Editing a nanobody against phosphatidylcholine transfer protein

The target is phosphatidylcholine transfer protein: MFTDEEFEKYLKELDNPDLSEFEFFTESTGVKVYRRYNKTSGLYDYKTIGGIDVPVDTCFAVYTDLEYRKKWDSYVKELYQFEEDGKKGVYWRVAFPFPLSNRDYVFVRETREFDLNGKHIYVCLGRSAEFKSKKEKSGVVRVNDFLQSMIFTSDGNGTKAFMHYYDNPRGMIPTWLINWAAKSGIPGFLAKMVIACNSYDKYLASKK

The starting nanobody, numbered sequentially rather than by an antibody scheme: EVQLVESGGGLVQAGGSLRLSCVASGIISFMEASAWYRQPPGNERDWVATIIGEFTFYADSVKGRFTVSRDNAKNTLYLQMNSLEPEDTATYYCWDYVFDIWGQGTLVTVSS

Backbone model:
């Protein structure tokens, strides 16, 4: 369960992101990526800021539609929503390049909409959670300290977006490999998501 | 559109060397993670080498003879093949992790 304070924190990030201790990392498709090193974990968290030339409702729908994500996100080996004791969770399994082991995630997510300063805003929070029905699998490394939060707002005919991302397998995967996967995965995710957003209307039509 | 194009294959005598190239177009970045595979005539595709950041991994059959590398400025992946043996005869394919796409392949023939 996410708190009101958690949502309010991320609402502030969209217009006035807290980039203290963050360094510029890269820029792709009009979106800037910043990162902050954590000396304790040896890993980074990431903040991305920028625009996407797609309507905000489309960006939000694409981000949350797990069935569609399996079609456009080549990292995904399994992705589905489930329920346990009335609580909704998401299972997500992704591959590393052969010969490395796959990793998986179990997380909860919640979205809230806000109307502020004449803009419609989607705040999509997500983080690792424990579910008894989703035990670790042989040969797959469970990532149990994961955060991905996404904020979308309308910006003319397009979208202004912010993401905060953190991924910590707590020593189960070498830190160099996680940092490296994020280095390729974040720009790759952004590029694929833009393409996916532009194709979403065609996808929805194909399902009728 | 995202494409991978291999080149540098050909006929070479046993003991010789070749350098294969794989050029990526579109939004692919070989800075991240890529691999070489090969398909010997009449056989299944076998893993050859993987590069992830500064780290490289090799199949036992090529270790010490082959070197995978990349040039990020040219968005190009390389496979330096030394001390070639007839058993290295295959079509060689490059593969990109981010988009899970393959090139069309380049044929290497090693004569005795």
């Amino acid at each position: 369960m996410f708190t009101d304070e958690e949502f309010e924190k991320y609402l502030k990030e969209l217009d006035n992101p807290d980039l203290s201790e963050f360094e510029f990392f890269t820029e792709s498709t009009g979106v800037k990526v910043y990162r902050r090193y954590n000396k304790t974990s040896g890993l980074y968290d990431y903040k991305t800021i920028g625009g996407i030339d797609v309507p905000v409702d489309t960006c939000f729908a694409v981000y949350t539609d797990l069935e569609y994500r399996k079609k456009w996100d080549s990292y995904v080996k399994e992705l589905y929503q489930f329920e346990e004791d009335g609580k909704k969770g998401v299972y997500w399994r992704v591959a590393f390049p052969f010969p490395l082991s796959n990793r998986d995630y179990v997380f909860v997510r919640e979205t809230r909409e806000f109307d502020l300063n004449g803009k419609h805003i989607y705040v999509c929070l997500g983080r690792s959670a424990e579910f008894k029905s989703k035990k670790e699998k042989s040969g797959v490394v469970r990532v149990n300290d994961f955060l991905q939060s996404m904020i979308f707002t309308s910006d003319g005919n397009g979208t202004k977006a912010f993401m905060h991302y953190y991924d910590n397998p707590r020593g189960m995967i070498p830190t160099w490999l996680i940092n490296w996967a994020a280095k390729s995965g974040i720009p790759g995710f952004l590029a694929k998501m833009v393409i996916a957003c532009n194709s979403y209307d065609k996808y929805l039509a194909s399902k009728k | 559109e995202v494409q991978l194009v291999e080149s540098g294959g050909g006929l070479v005598q046993a003991g010789g060397s070749l350098r294969l190239s794989c050029v990526a177009s579109g939004i692919i970045s070989f800075m991240e993670a890529s691999a070489w595979y090969r398909q010997p005539p009449g056989n299944e595709r076998d893993w050859v080498a993987t590069i992830i950041g500064e780290f490289t991994f090799y199949a036992d059959s090529v270790k010490g003879r082959f070197t995978v590398s990349r040039d990020n400025a040219k968005n190009t992946l390389y496979l330096q093949m030394n001390s070639l043996e007839p058993e290295d005869t295959a079509t060689y394919y490059c593969w990109d992790y981010v988009f899970d796409i393959w090139g069309q392949g380049t044929l290497v023939t090693v004569s005795s």

All structures and outcomes here are model predictions, untested by experiment.

Problem: In the binder, Glu32 of CDR1 rests against target Trp180 and Ser184, while Asp100 of CDR3 grazes target Ser74 and Lys77. What does E32D/D100Q do?

Solution: The pair is computed to be strongly unfavorable. The binder cannot be placed reliably, and this variant alone cannot separate the two edits.

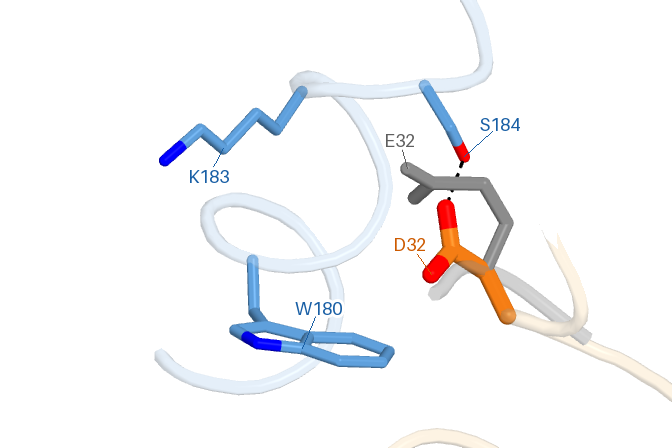
E32D near target Trp180, Lys183 and Ser184, with the old side chain gray, the new one orange and target residues blue. In every panel, a dashed line is a polar contact in that particular model; the discussion ignores those that don't recur across predictions.

Problem: What if D100Q is made alone, removing the negative charge beside target Ser74 and Lys77?

Solution: This too is computed to be strongly unfavorable, with no dependable pose. Such light contacts do not explain the loss, though the charge may complement nearby target lysines.

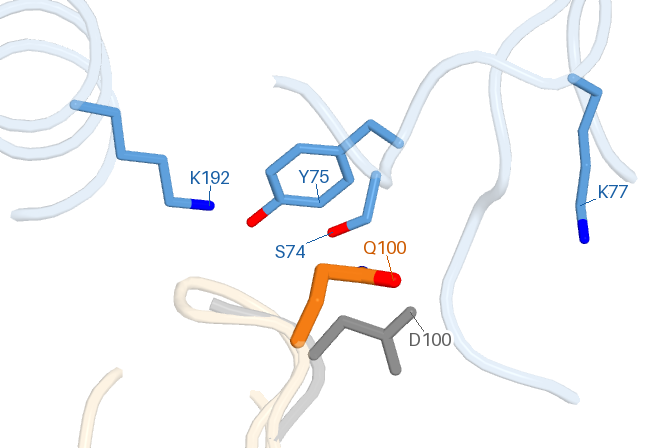
D100Q near target Ser74, Tyr75, Lys77 and Lys192.

Problem: Binder Tyr97, in CDR3, lies against target Tyr75, Ala95, Phe96 and Pro97 and hydrogen-bonds to the Ala95 backbone. How does Y97F fare?

Solution: It is computed to be unfavorable, and the starting design stays. The pose is uncertain, but phenylalanine lacks the hydroxyl that presumably makes that bond.

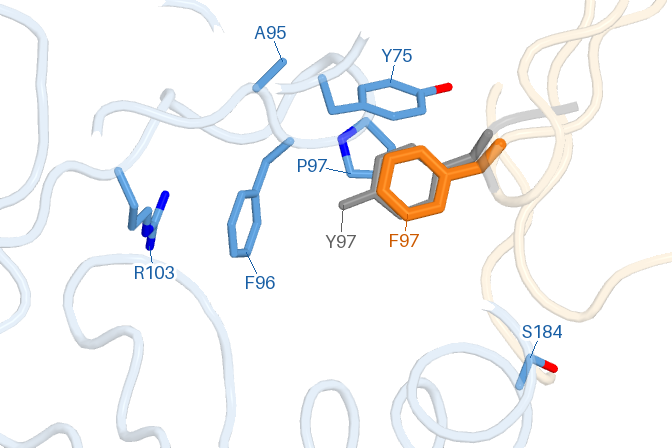
Y97F near target Tyr75, Ala95, Phe96 and Pro97.

Problem: Binder Glu32 meets target Trp180 and Ser184, and Phe55 in CDR2 leans on target Trp176. What comes of E32D/F55Y?

Solution: The combination is computed to be favorable and becomes the best design so far. Asp32 hydrogen-bonds to Trp180 and Ser184, while Tyr55 stays against Trp176. The shorter acid may position its carboxylate better, but neither edit can be credited alone.

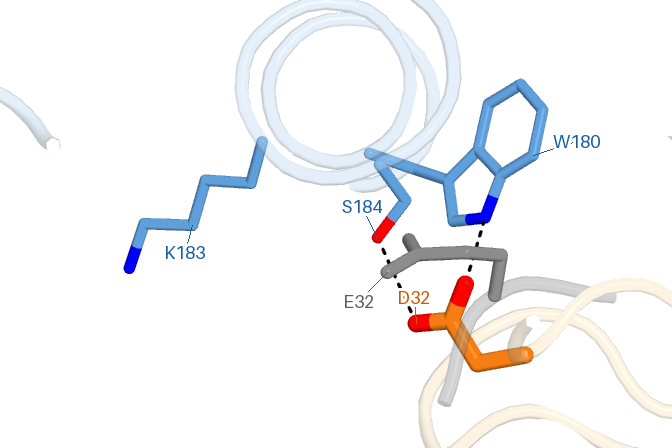
E32D near target Trp180, Lys183 and Ser184.

Problem: With E32D/F55Y carried forward, binder Tyr97 keeps its contacts and also reaches target Trp180. What does Y97F do here?

Solution: Again the edit is computed to be unfavorable. Phe97 still meets target Tyr75, Ala95, Phe96 and Pro97, but loses the hydrogen bond and the Trp180 contact. The hydroxyl probably anchors the ring.

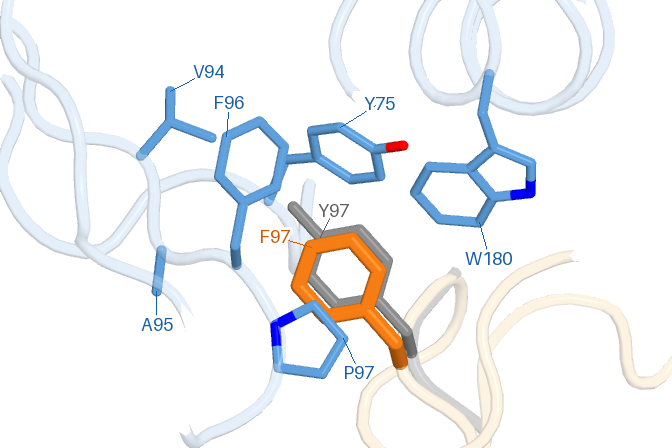
Y97F near target Tyr75, Ala95, Phe96, Pro97 and Trp180.

Problem: Binder Tyr97 bonds to target Ala95, and Asp100 now brushes only target Ser74. What is the effect of Y97W/D100A?

Solution: Together they are computed to be highly unfavorable. Trp97 keeps target Tyr75, Phe96 and Pro97 but loses Ala95 and Trp180. Binder Ala100 touches Tyr75 and bonds through its backbone to Ser74, while binder Val98 loses its own bond there. The larger ring may displace the loop, though either edit could be responsible.

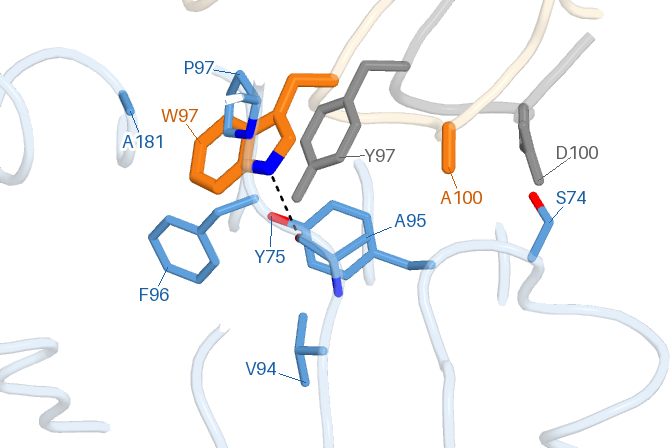
Y97W/D100A near target Ser74, Tyr75, Ala95, Phe96 and Pro97.

Problem: Binder Ala33, in CDR1, and Tyr97 both touch target Trp180. How does A33I/Y97F compare with the best design so far?

Solution: It is computed to be very unfavorable. Both positions leave Trp180, and Ile33 meets target Pro97, which binder Ile52 no longer touches. Phe97 loses Ala95 and bonds through its backbone to target Tyr75. Since Y97F alone costs less, the bulkier isoleucine probably adds crowding.

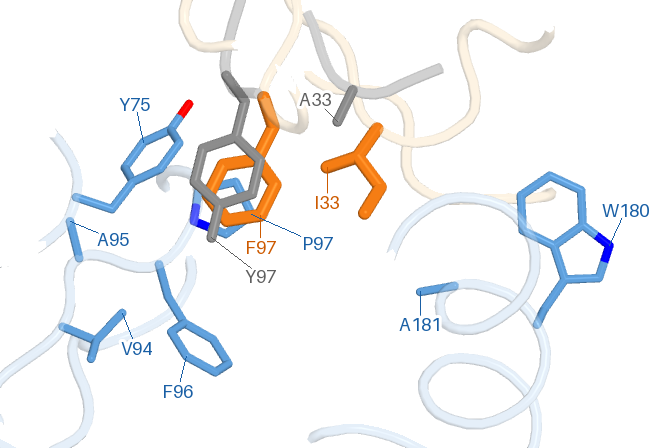
A33I/Y97F near target Tyr75, Ala95, Pro97 and Trp180.

Problem: Binder Tyr55 rests on target Trp176, and Tyr97 sits between target Tyr75, the Ala95 to Pro97 loop and Trp180. What follows from Y55F/Y97A?

Solution: The result is computed to be strongly unfavorable. Phe55 still meets Trp176, but Ala97 makes only a backbone hydrogen bond to Tyr75. The missing ring is the likelier cause, although it is not isolated.

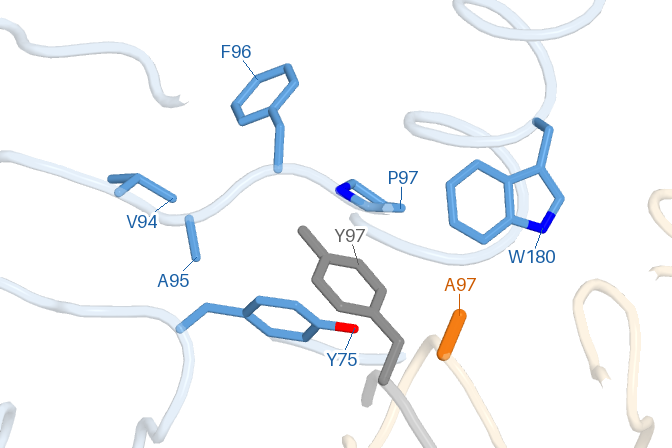
Y97A near target Tyr75, Ala95, Phe96, Pro97 and Trp180.

Problem: In the best design so far, binder Asp100 only skims target Ser74. What does D100Q do in this setting?

Solution: Once more it is computed to be highly unfavorable, and the binder's placement becomes uncertain. Aspartate may matter through its charge or by shaping CDR3, but the contacts cannot say.

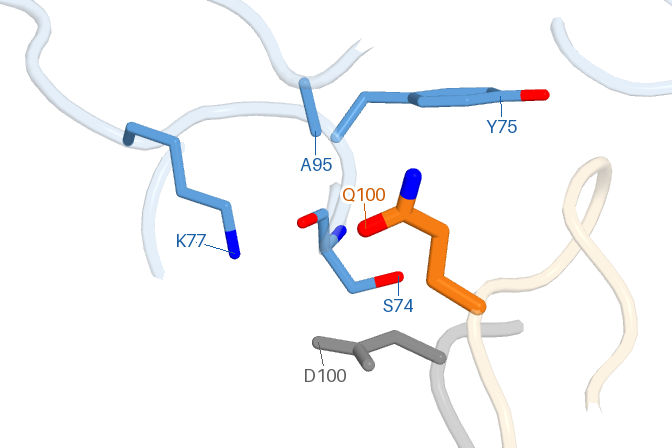
D100Q near target Ser74, Tyr75 and Lys77.

Problem: Binder Val98, in CDR3, touches target Gly188, and its backbone hydrogen-bonds to target Ser74 and Lys192. What happens with V98W?

Solution: The edit is computed to be unfavorable. Trp98 keeps the Ser74 bond and reaches target Tyr75, Trp180, Ser184 and Gly185, but the Lys192 bond goes, as does binder Phe99's contact with that lysine. The large ring seems to fit only by shifting the loop.

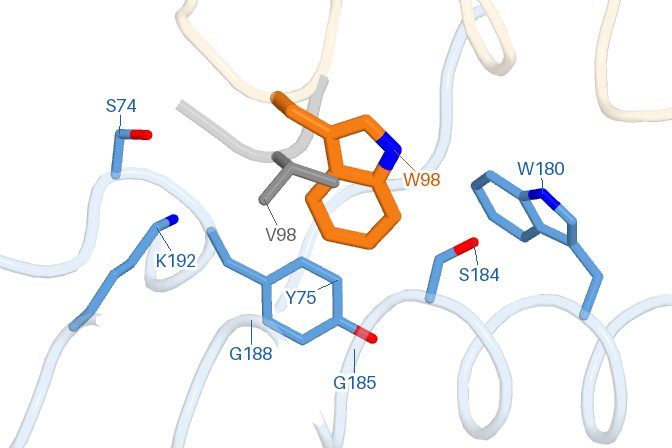
V98W near target Ser74, Tyr75, Trp180, Gly188 and Lys192.

Problem: Binder Asp32 hydrogen-bonds to target Trp180 and Ser184. How does D32F fare?

Solution: Phenylalanine here is computed to be unfavorable. It touches target Ala181 and forms neither bond, while binder Ala33 and Ile52 lose Trp180. This spot on the helix appears to suit a small polar group.

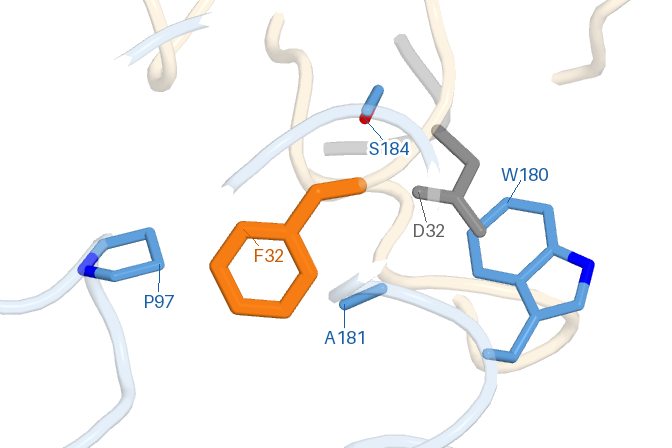
D32F near target Trp180, Ala181 and Ser184, with the old binder laid onto the new pose.

Problem: Binder Tyr97 bonds to target Ala95, and Asp100 lies lightly against target Ser74. What does Y97P/D100E bring?

Solution: This pair is computed to be very unfavorable, and no reliable pose emerges. Proline removes the aromatic ring and constrains the backbone, which could suffice, so little is learned about glutamate.

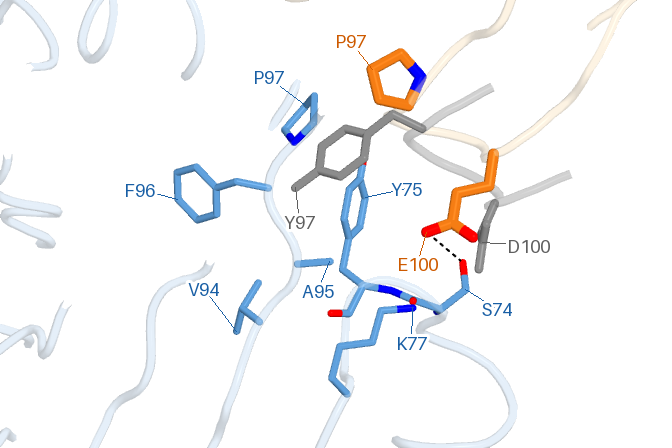
Y97P/D100E near target Ser74, Tyr75, Lys77, Ala95 and Pro97.

Problem: Binder Tyr55 lies against target Trp176. What is the outcome of Y55T?

Solution: The edit is computed to be favorable and is carried forward with Asp32 in the best design so far. Thr55 still touches Trp176, so that contact needs no aromatic ring. A compact side chain may fit more easily, though the contacts do not explain the gain.

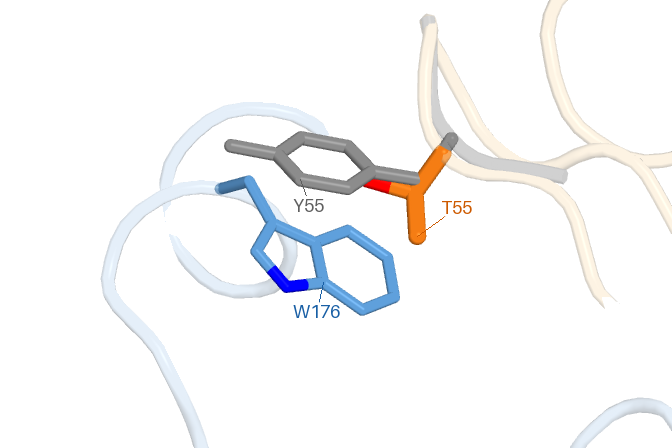
Y55T beside target Trp176.

Problem: Binder Tyr97 still spans target Tyr75, Ala95, Phe96, Pro97 and Trp180. What does Y97N do?

Solution: Asparagine is computed to be strongly unfavorable. It retains only target Pro97. Although it can form hydrogen bonds, it is probably too short to reach the Ala95 backbone or fill the ring's space.

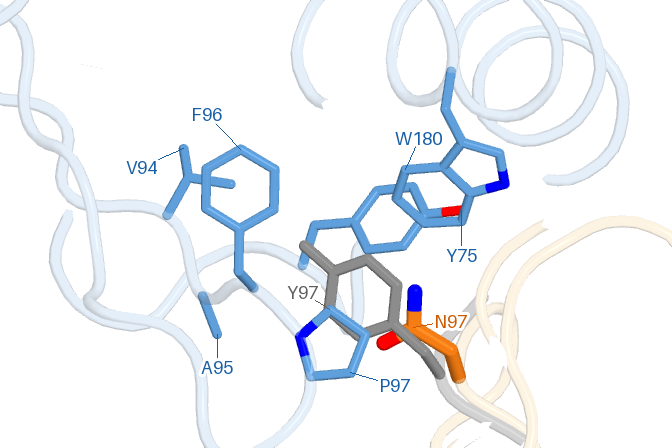
Y97N near target Tyr75, Ala95, Phe96, Pro97 and Trp180.

Problem: Binder Val98 touches target Gly188 and bonds to target Ser74 and Lys192, while Asp100 grazes Ser74. How does V98F/D100Q compare?

Solution: It is computed to be highly unfavorable. Phe98 gains target Tyr75 but loses the Ser74 bond, and binder Asp32 loses contact with target Ser184. Gln100 meets Ser74 and Tyr75 and hydrogen-bonds to target Lys77, yet these contacts do not compensate. Either edit could account for the loss.

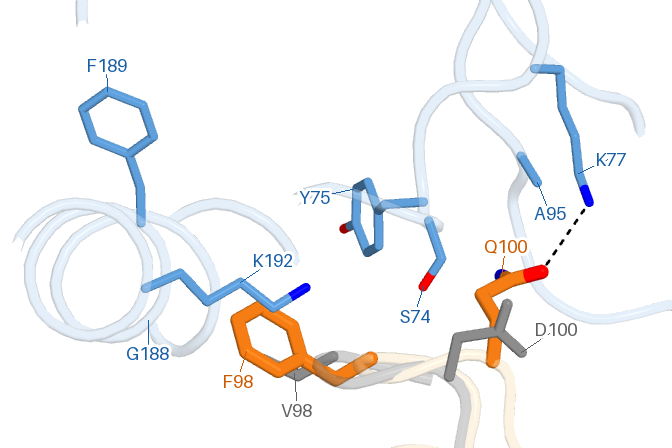
V98F/D100Q near target Ser74, Tyr75, Lys77, Gly188 and Lys192.

Problem: What if V98F alone replaces the valine that sits against target Gly188?

Solution: By itself it is computed to be very unfavorable. Phe98 keeps both backbone bonds and touches target Tyr75, Gly188 and Lys192, so lost contacts are not the explanation. As with tryptophan, a ring may be too bulky this close to the helix.

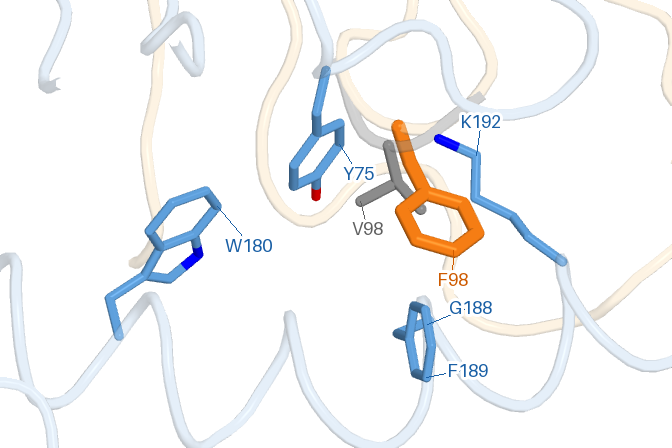
V98F near target Tyr75, Gly188, Phe189 and Lys192.

The best design overall carries E32D/F55T and is computed to be much more favorable than the start, with a moderately confident predicted interface.

Its sequence is: EVQLVESGGGLVQAGGSLRLSCVASGIISFMDASAWYRQPPGNERDWVATIIGETTFYADSVKGRFTVSRDNAKNTLYLQMNSLEPEDTATYYCWDYVFDIWGQGTLVTVSS

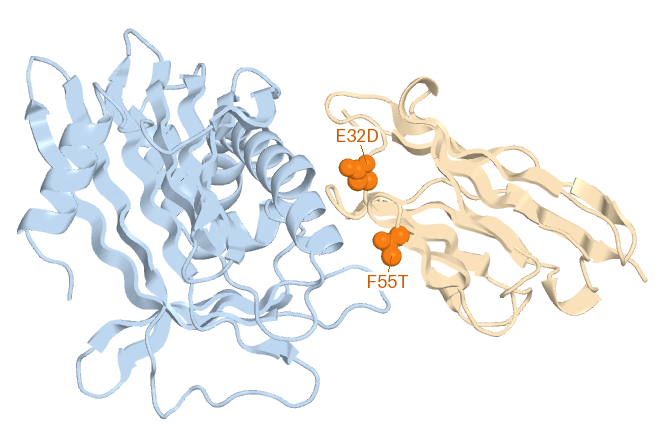
The final complex, with the target pale blue, the binder pale orange and the side chains that differ from the start as orange spheres.

The predictions favor a binder that covers both the target's Ala95 to Leu100 loop and its helical surface from Trp176 to Ile195. At binder position 97 they favor tyrosine, which combines broad ring contact with a hydrogen bond to the target Ala95 backbone. Position 98 does best as compact valine, its backbone bonded to target Ser74 and Lys192, and position 100 as aspartate despite its slight contact. Near target Trp180 and Ser184, the favored design has a short acid at 32 and alanine at 33. Against target Trp176, threonine at 55 is preferred to tyrosine.

Binder Trp47, Thr50, Ile52, Phe57 and Trp95 hold the target loop, Phe99 meets target Lys192, and Ile27 and Ile28 meet target Ile195 and Ala191, but none of these is varied here. The predictions argue against replacing Tyr97, putting glutamine at 100, or adding bulk at 32, 98 and probably 33, even when the larger side chain makes new contacts.